The site on the bacterial EthD protein poses a mixed chemical problem. Its helices present proline, alanine and phenylalanine among histidine, threonine and several charged side chains, so a binder must cover nonpolar surface while accommodating the polar groups beside it.

Target sequence: MPKVVITAQIEDPDKWEKGFRTHGPLFRSQTVTKPISFATIAGNQVAVCAEPDDLDAFMKGMDSPATAEAMAFDGVKRETVKIFVLDKEFKV

Starting minibinder, 92 residues: MVDRIVEEARKLAEKLGDEDTIEFIDENRDEARKLVRRALRRLRREGYPKGEGFFKFMRAILDELNVDDETYAIYGNLLMYVKEYLDRLRSQ

Folding the sequences together gives this model.
């Protein structure tokens, strides 16, 4: 299944990460069972890379009330969220 | 009641393949019981979360415990499974 990259503005990187790390059961319910990679950068931005086992279930879960509540509580500025499905490959 | 909740949280973790949560429960059963008992006491005193969602409730418990970030994450994950079970009971 393709990897999905999600970028967003966040209010506070430390607050975001503490909350994010408690969302394991939510992510697993949305078929993410592999490790999630992420980074925060200057300007209170985050990038998250996940590899869901079922892309359609994951994308549906992104629209769920549970995900919206988690994002709001972590201080994610929802209007800045961008989702990139990495469905192309360049073999090096 | 506490033991049942811990057992049901473990079953949900098994269903989702969450080996870290399973291992925590199996190796730290008394600690898991204490966390669940604390959560139940707070729910009994304050009521089940309304309009604010479970994350606010969970963070309040975890902040009071003043644990390190690793413990914060594993306790938060366990509480999310507890929430899932309690939600099922309330929706019957």
């Amino acid at each position: 299944m393709p990897k999905v990259v999600i970028t967003a503005q966040i209010e506070d990187p430390d607050k975001w990460e503490k909350g994010f790390r408690t969302h394991g059961p939510l992510f697993r319910s949305q078929t993410v069972t592999k490790p999630i990679s992420f980074a925060t950068i200057a300007g209170n931005q985050v990038a998250v890379c996940a590899e869901p086992d079922d892309l359609d279930a994951f994308m549906k879960g992104m629209d769920s009330p549970a995900t919206a509540e988690a994002m709001a509580f972590d201080g994610v500025k929802r209007e800045t969220v961008k989702i990139f499905v990495l469905d192309k490959e360049f073999k090096v | 009641m506490v033991d049942r909740i811990v057992e049901e949280a473990r079953k949900l973790a098994e269903k989702l393949g969450d080996e870290d949560t399973i291992e925590f429960i199996d190796e730290n059963r008394d600690e898991a019981r204490k966390l669940v008992r604390r959560a139940l006491r707070r729910l009994r005193r304050e009521g089940y979360p309304k309009g604010e969602g479970f994350f606010k409730f969970m963070r309040a418990i975890l902040d009071e415990l003043n644990v390190d970030d690793e413990t914060y994450a594993i306790y938060g994950n366990l509480l999310m499974y507890v929430k899932e079970y309690l939600d099922r009971l309330r929706s019957q």

All structures and effects on binding are computed estimates, and none has been tested experimentally. Each candidate makes replacements in the current lead, which is initially the starting binder.

The first candidate is L16→Y + F55→A. In binder helix 1, L16 contacts target R28 and S29, while F55 in helix 4 rests against target H23, E69, A70 and F73. The pair scores far below the start. No reliable pose emerges; losing the broad phenyl contact is a plausible cause, but the two effects cannot be separated.

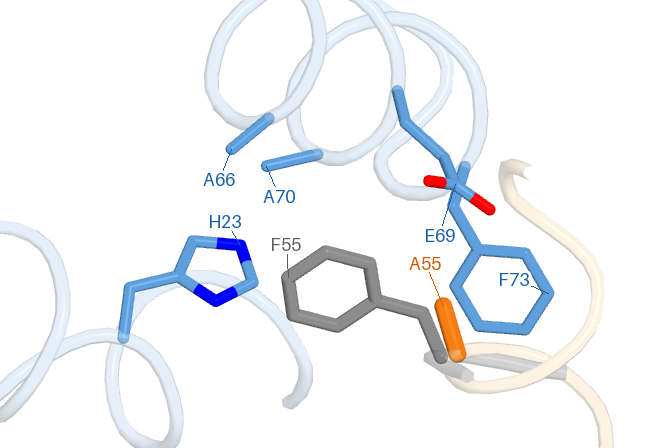
F55→A laid onto the earlier pose, with the old side chain gray, the new one orange, and target H23, E69, A70 and F73 blue. Throughout, dashed lines are the polar contacts of just the one model drawn; some don't hold up in repeat predictions, and the text doesn't count them.

K56→V + A73→D alters a lysine lying against target F73 and a helix 5 alanine touching target R21. This candidate is predicted to bind much worse. Although aspartate could in principle pair with arginine, the placement is too uncertain to show such a bridge or explain the loss.

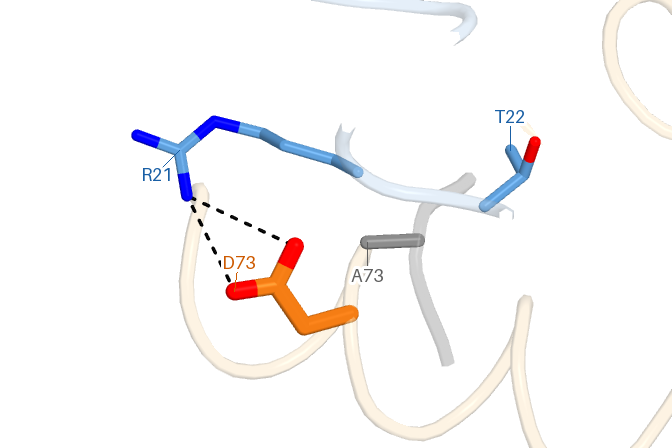
A73→D beside target R21 and T22.

L16→A + Y81→F shortens the leucine at target R28 and S29 and removes the hydroxyl from a tyrosine on target P25. It comes out far behind in the prediction. Without a dependable pose, either the lost leucine bulk or the lost hydroxyl could be responsible.

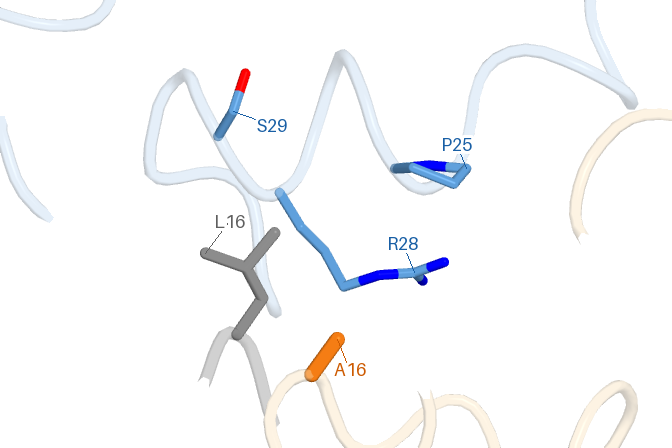
L16→A near target P25, R28 and S29.

F55→R exchanges the ring facing target H23, E69, A70 and F73 for a long cationic side chain. The replacement is expected to enhance affinity, and this design becomes the current lead. Arginine keeps those contacts and adds a hydrogen bond to H23, probably suiting a patch that is partly polar and includes an acid. Elsewhere, binder E52 now touches target E69, and binder R59 and N77 gain hydrogen bonds to the target backbone at F73 and R21, respectively.

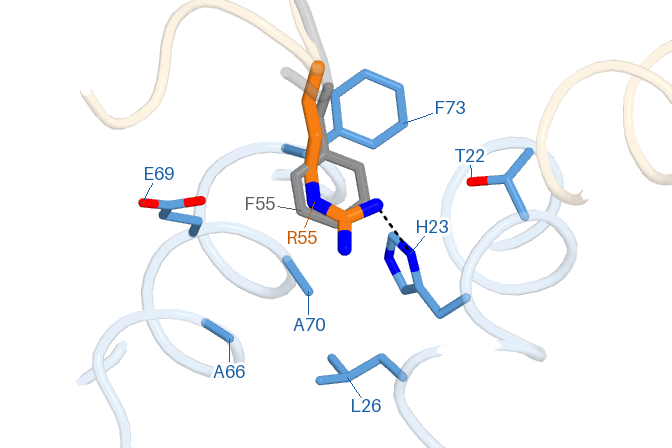
F55→R among target H23, E69, A70 and F73.

M58→N changes a helix 4 methionine that now spans target T22 and F73. It scores below the current lead. Asparagine makes no persistent contact, probably because it is too short to reach.

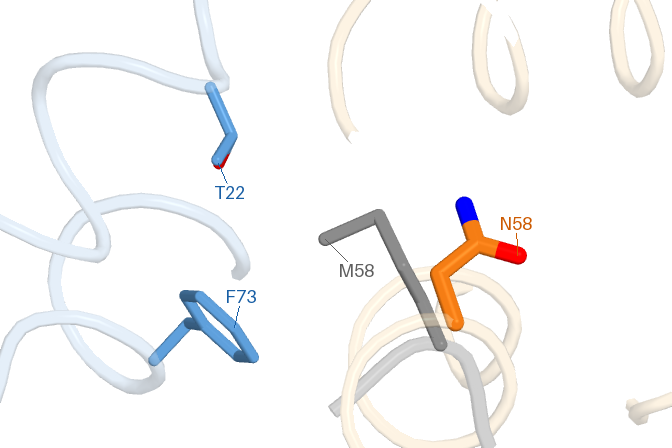
M58→N with target T22 and F73.

L16→Y + R55→I replaces the leucine against target R28 and the arginine bonded to target H23. Predicted binding is much worse, with no well-defined pose. Isoleucine cannot supply that hydrogen bond, though the larger residue at position 16 may also interfere.

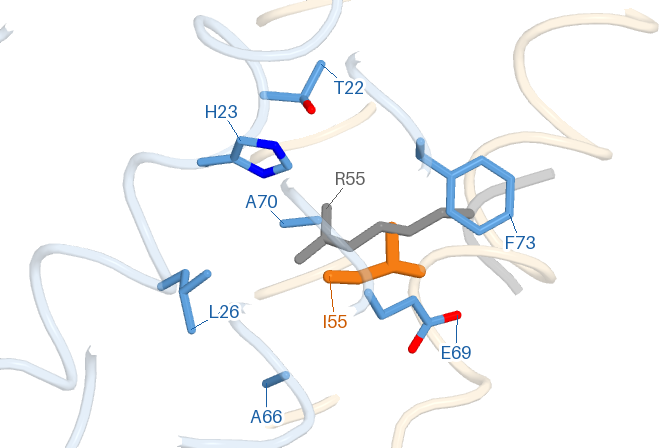
R55→I facing target H23, E69, A70 and F73.

R88→K modifies a helix 5 position with no stable target contact. The prediction is essentially unchanged, and R88 stays. Lysine retains the charge and likewise does not engage the target.

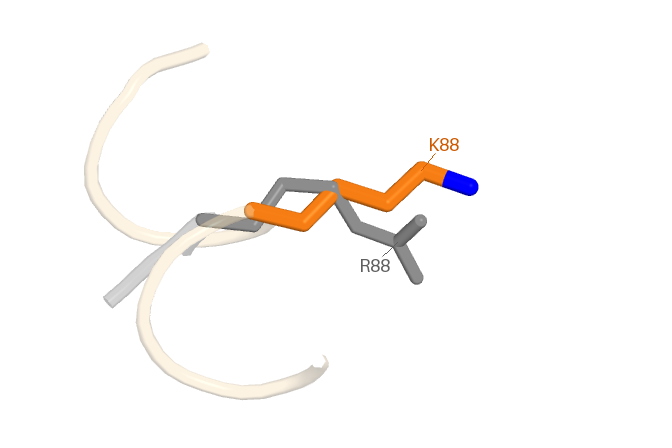
R88→K, with no target residue close enough to draw.

In E52→H + N77→S, the original loop glutamate touches target E69, while the helix 5 asparagine bonds to the backbone of target R21 and G24 and contacts T22 and P25. The combination is expected to reduce affinity. Histidine gains a hydrogen bond to E69, but serine keeps only the P25 contact, suggesting that the lost backbone bonds outweigh the new one.

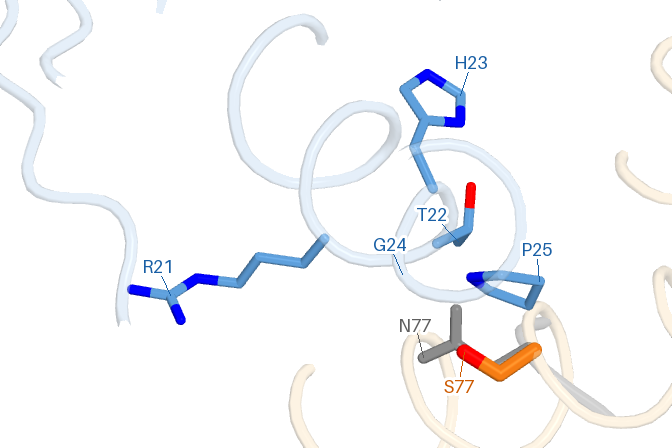
N77→S alongside target R21, T22, G24 and P25.

R55→A truncates the side chain that meets target H23, E69, A70 and F73. This single replacement scores far below the current lead. Alanine still touches E69 and F73, and its backbone bonds to E69, but contact with H23 and A70 disappears, as does the bond from binder N77 to target R21. Position 55 therefore appears to need reach and bulk.

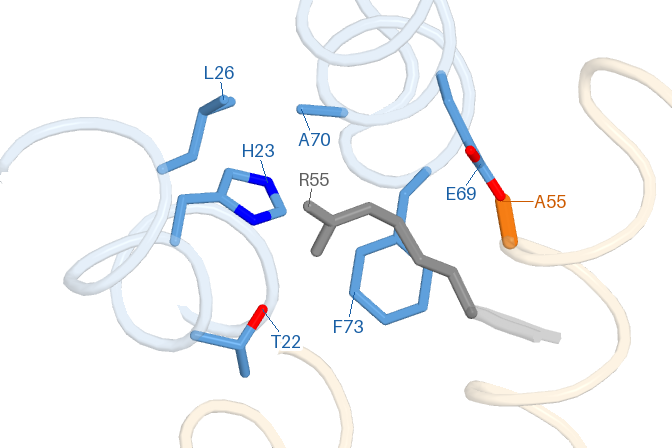
R55→A opposite target H23, E69, A70 and F73.

L16→Y + G76→S enlarges both the leucine on target R28 and a helix 5 glycine that grazes target T22. The candidate falls far behind in the prediction and cannot be placed reliably. Crowding at either position is possible, but no contacts establish it.

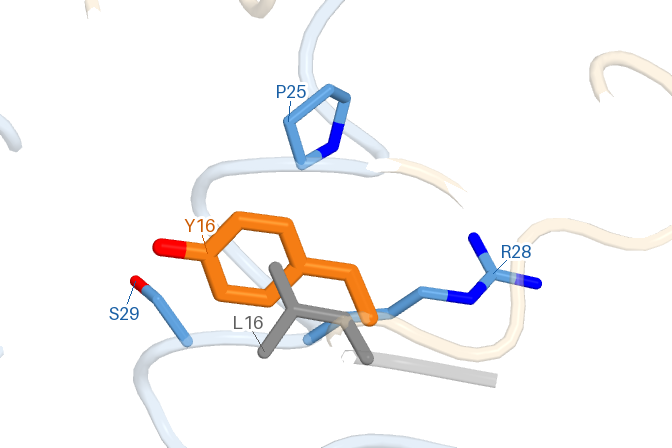
L16→Y laid onto the earlier pose, near target P25, R28 and S29.

L16→F + R55→L changes the leucine beside target R28 and the arginine that bonds to target H23. A large reduction in affinity is expected. Phenylalanine contacts target R28 and S29, with a backbone hydrogen bond to R28. Leucine preserves the packing of R55 but not its hydrogen bond, and binder M58 loses target F73. These losses may contribute, although the contacts hardly explain so large a drop.

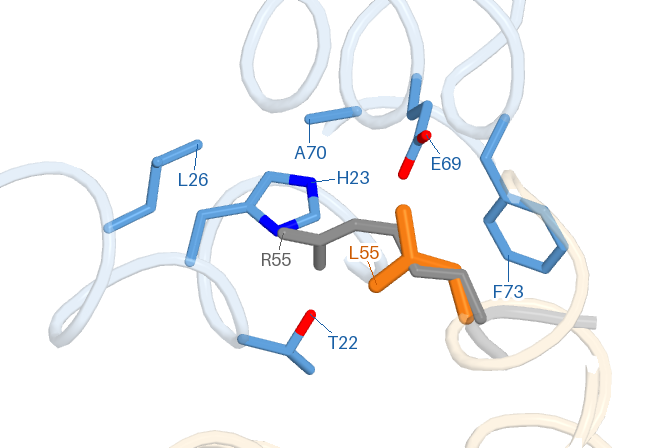
R55→L against target H23, E69, A70 and F73.

M80→R + Y81→Q puts polar groups in place of two helix 5 residues covering target P25. The result scores far below the current lead. No trustworthy pose is found, but a preference of the proline ring for nonpolar neighbors would fit.

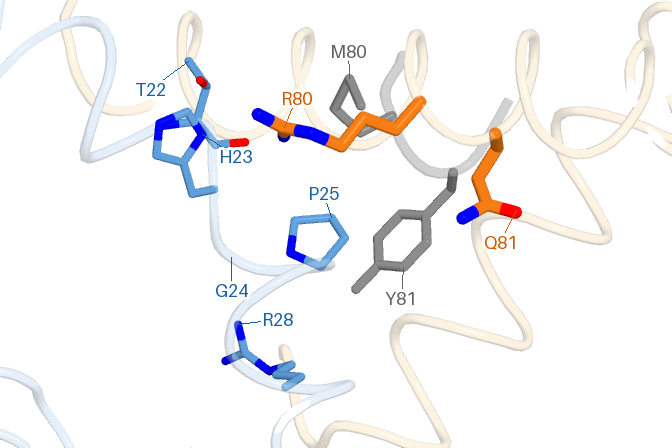
M80→R + Y81→Q laid onto the earlier pose, by target H23, P25 and R28.

Y81→E substitutes an acid for the aromatic ring on target P25. It is predicted to bind far worse. Glutamate still touches P25, while binder M80 loses that contact and L16 gains it. A carboxylate is probably a poor substitute for a flat ring against proline.

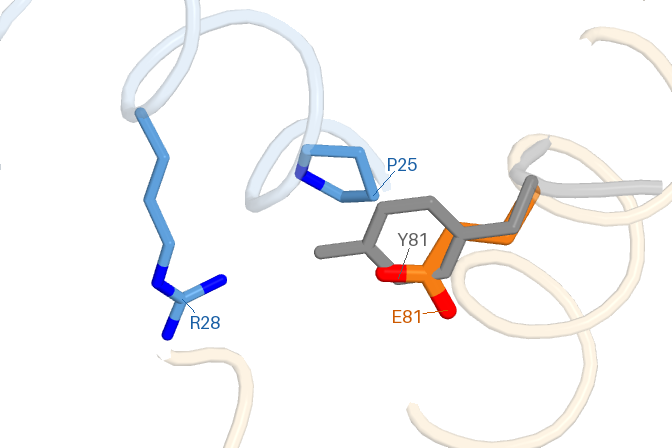
Y81→E next to target P25 and R28.

L16→F + R55→N exchanges the leucine on target R28 for an aromatic ring, and the arginine contacting target H23, E69, A70 and F73 for a short amide. This candidate scores far below the current lead. Its position on the target is too uncertain to assign contacts; asparagine may lack the reach of arginine, but the replacement at position 16 could also contribute.

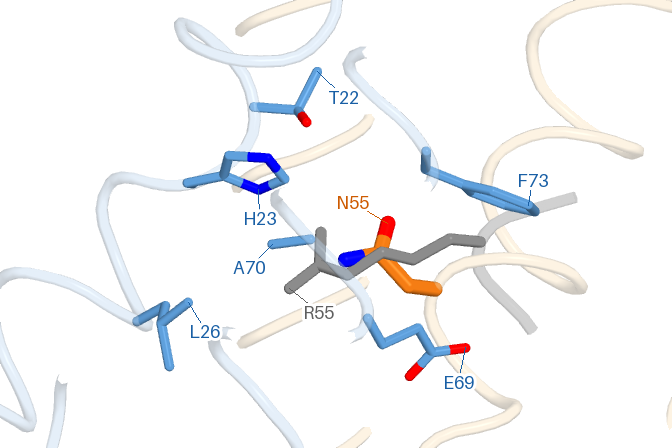
R55→N facing target H23, E69, A70 and F73.

E52→N + K83→F changes the loop acid touching target E69 and a helix 5 lysine with no lasting target contact. The pair comes out ahead in the prediction and is carried forward. Asparagine stays against E69, plausibly relieving repulsion between two acids, while binder M80 loses target P25. F83 does not engage the target but might influence the binder's own packing, so neither replacement can take sole credit.

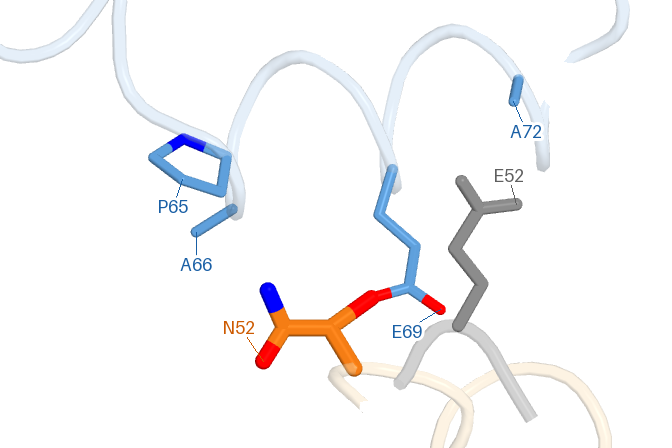
E52→N near target P65, A66 and E69.

K56→R varies a helix 4 residue that now only brushes target F73. It scores about level with the current lead and is not retained. Arginine forms no steady contact, consistent with a peripheral position.

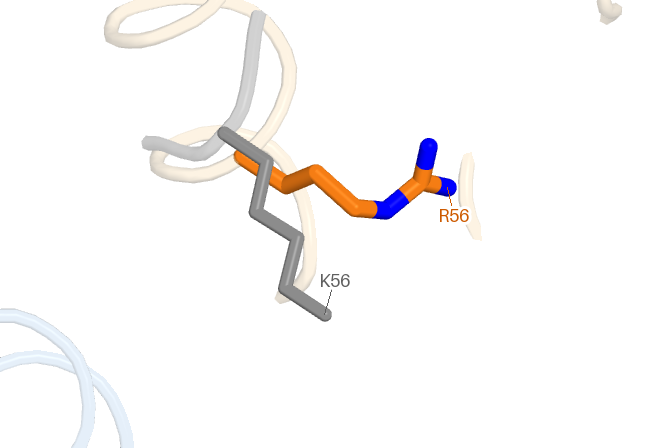
K56→R, with no target residue near enough to be shown.

R55→F + M58→K replaces the arginine contacting target H23, A70 and F73 and the methionine on target T22 and F73. This candidate is predicted to bind better and becomes the current lead. Phenylalanine covers target H23, A66, E69, A70 and F73. Lysine keeps the F73 contact and hydrogen-bonds to H23 and to both the side chain and backbone of T22, while binder M80 gains target H23 and P25. Because arginine beat phenylalanine when M58 was present, the likely reading is that lysine takes over the polar role and leaves the ring to supply packing. M58→K is not tested alone.

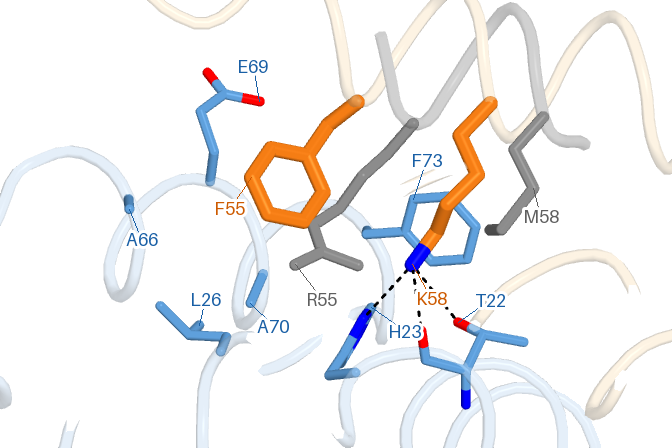
R55→F + M58→K with target T22, H23, A66, E69, A70 and F73.

This last design is the best overall and scores far above the start, with a confidently predicted interface. Its net replacements are E52→N + M58→K + K83→F, position 55 having returned to phenylalanine.

Final sequence: MVDRIVEEARKLAEKLGDEDTIEFIDENRDEARKLVRRALRRLRREGYPKGNGFFKFKRAILDELNVDDETYAIYGNLLMYVFEYLDRLRSQ

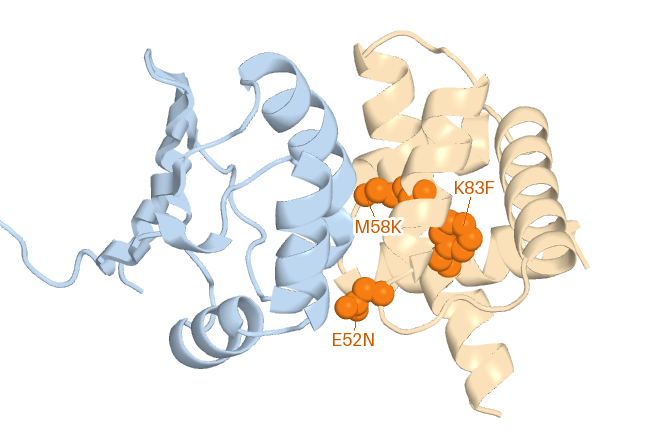
The final complex, with the target pale blue, the binder pale orange and side chains that differ from the start as orange spheres.

The predictions favor a binder whose helix 4 combines broad packing around target F73 with a hydrogen bond to target H23. Arginine at position 55 provides both, and F55 with K58 fares better still; alanine at 55 and asparagine at 58 are disfavored. In helix 5, the favored arrangement has N77 bonding to the target backbone and Y81, supported by M80, covering target P25, where an acid at position 81 is best avoided.

Leucine at binder position 16, against target R28, is the cautious choice: every candidate that changes it scores far lower, although each also carries another replacement. A neutral amide at position 52, beside target E69, is favored in combination with F83. Exchanging lysine and arginine at binder positions 56 and 88 makes no appreciable predicted difference.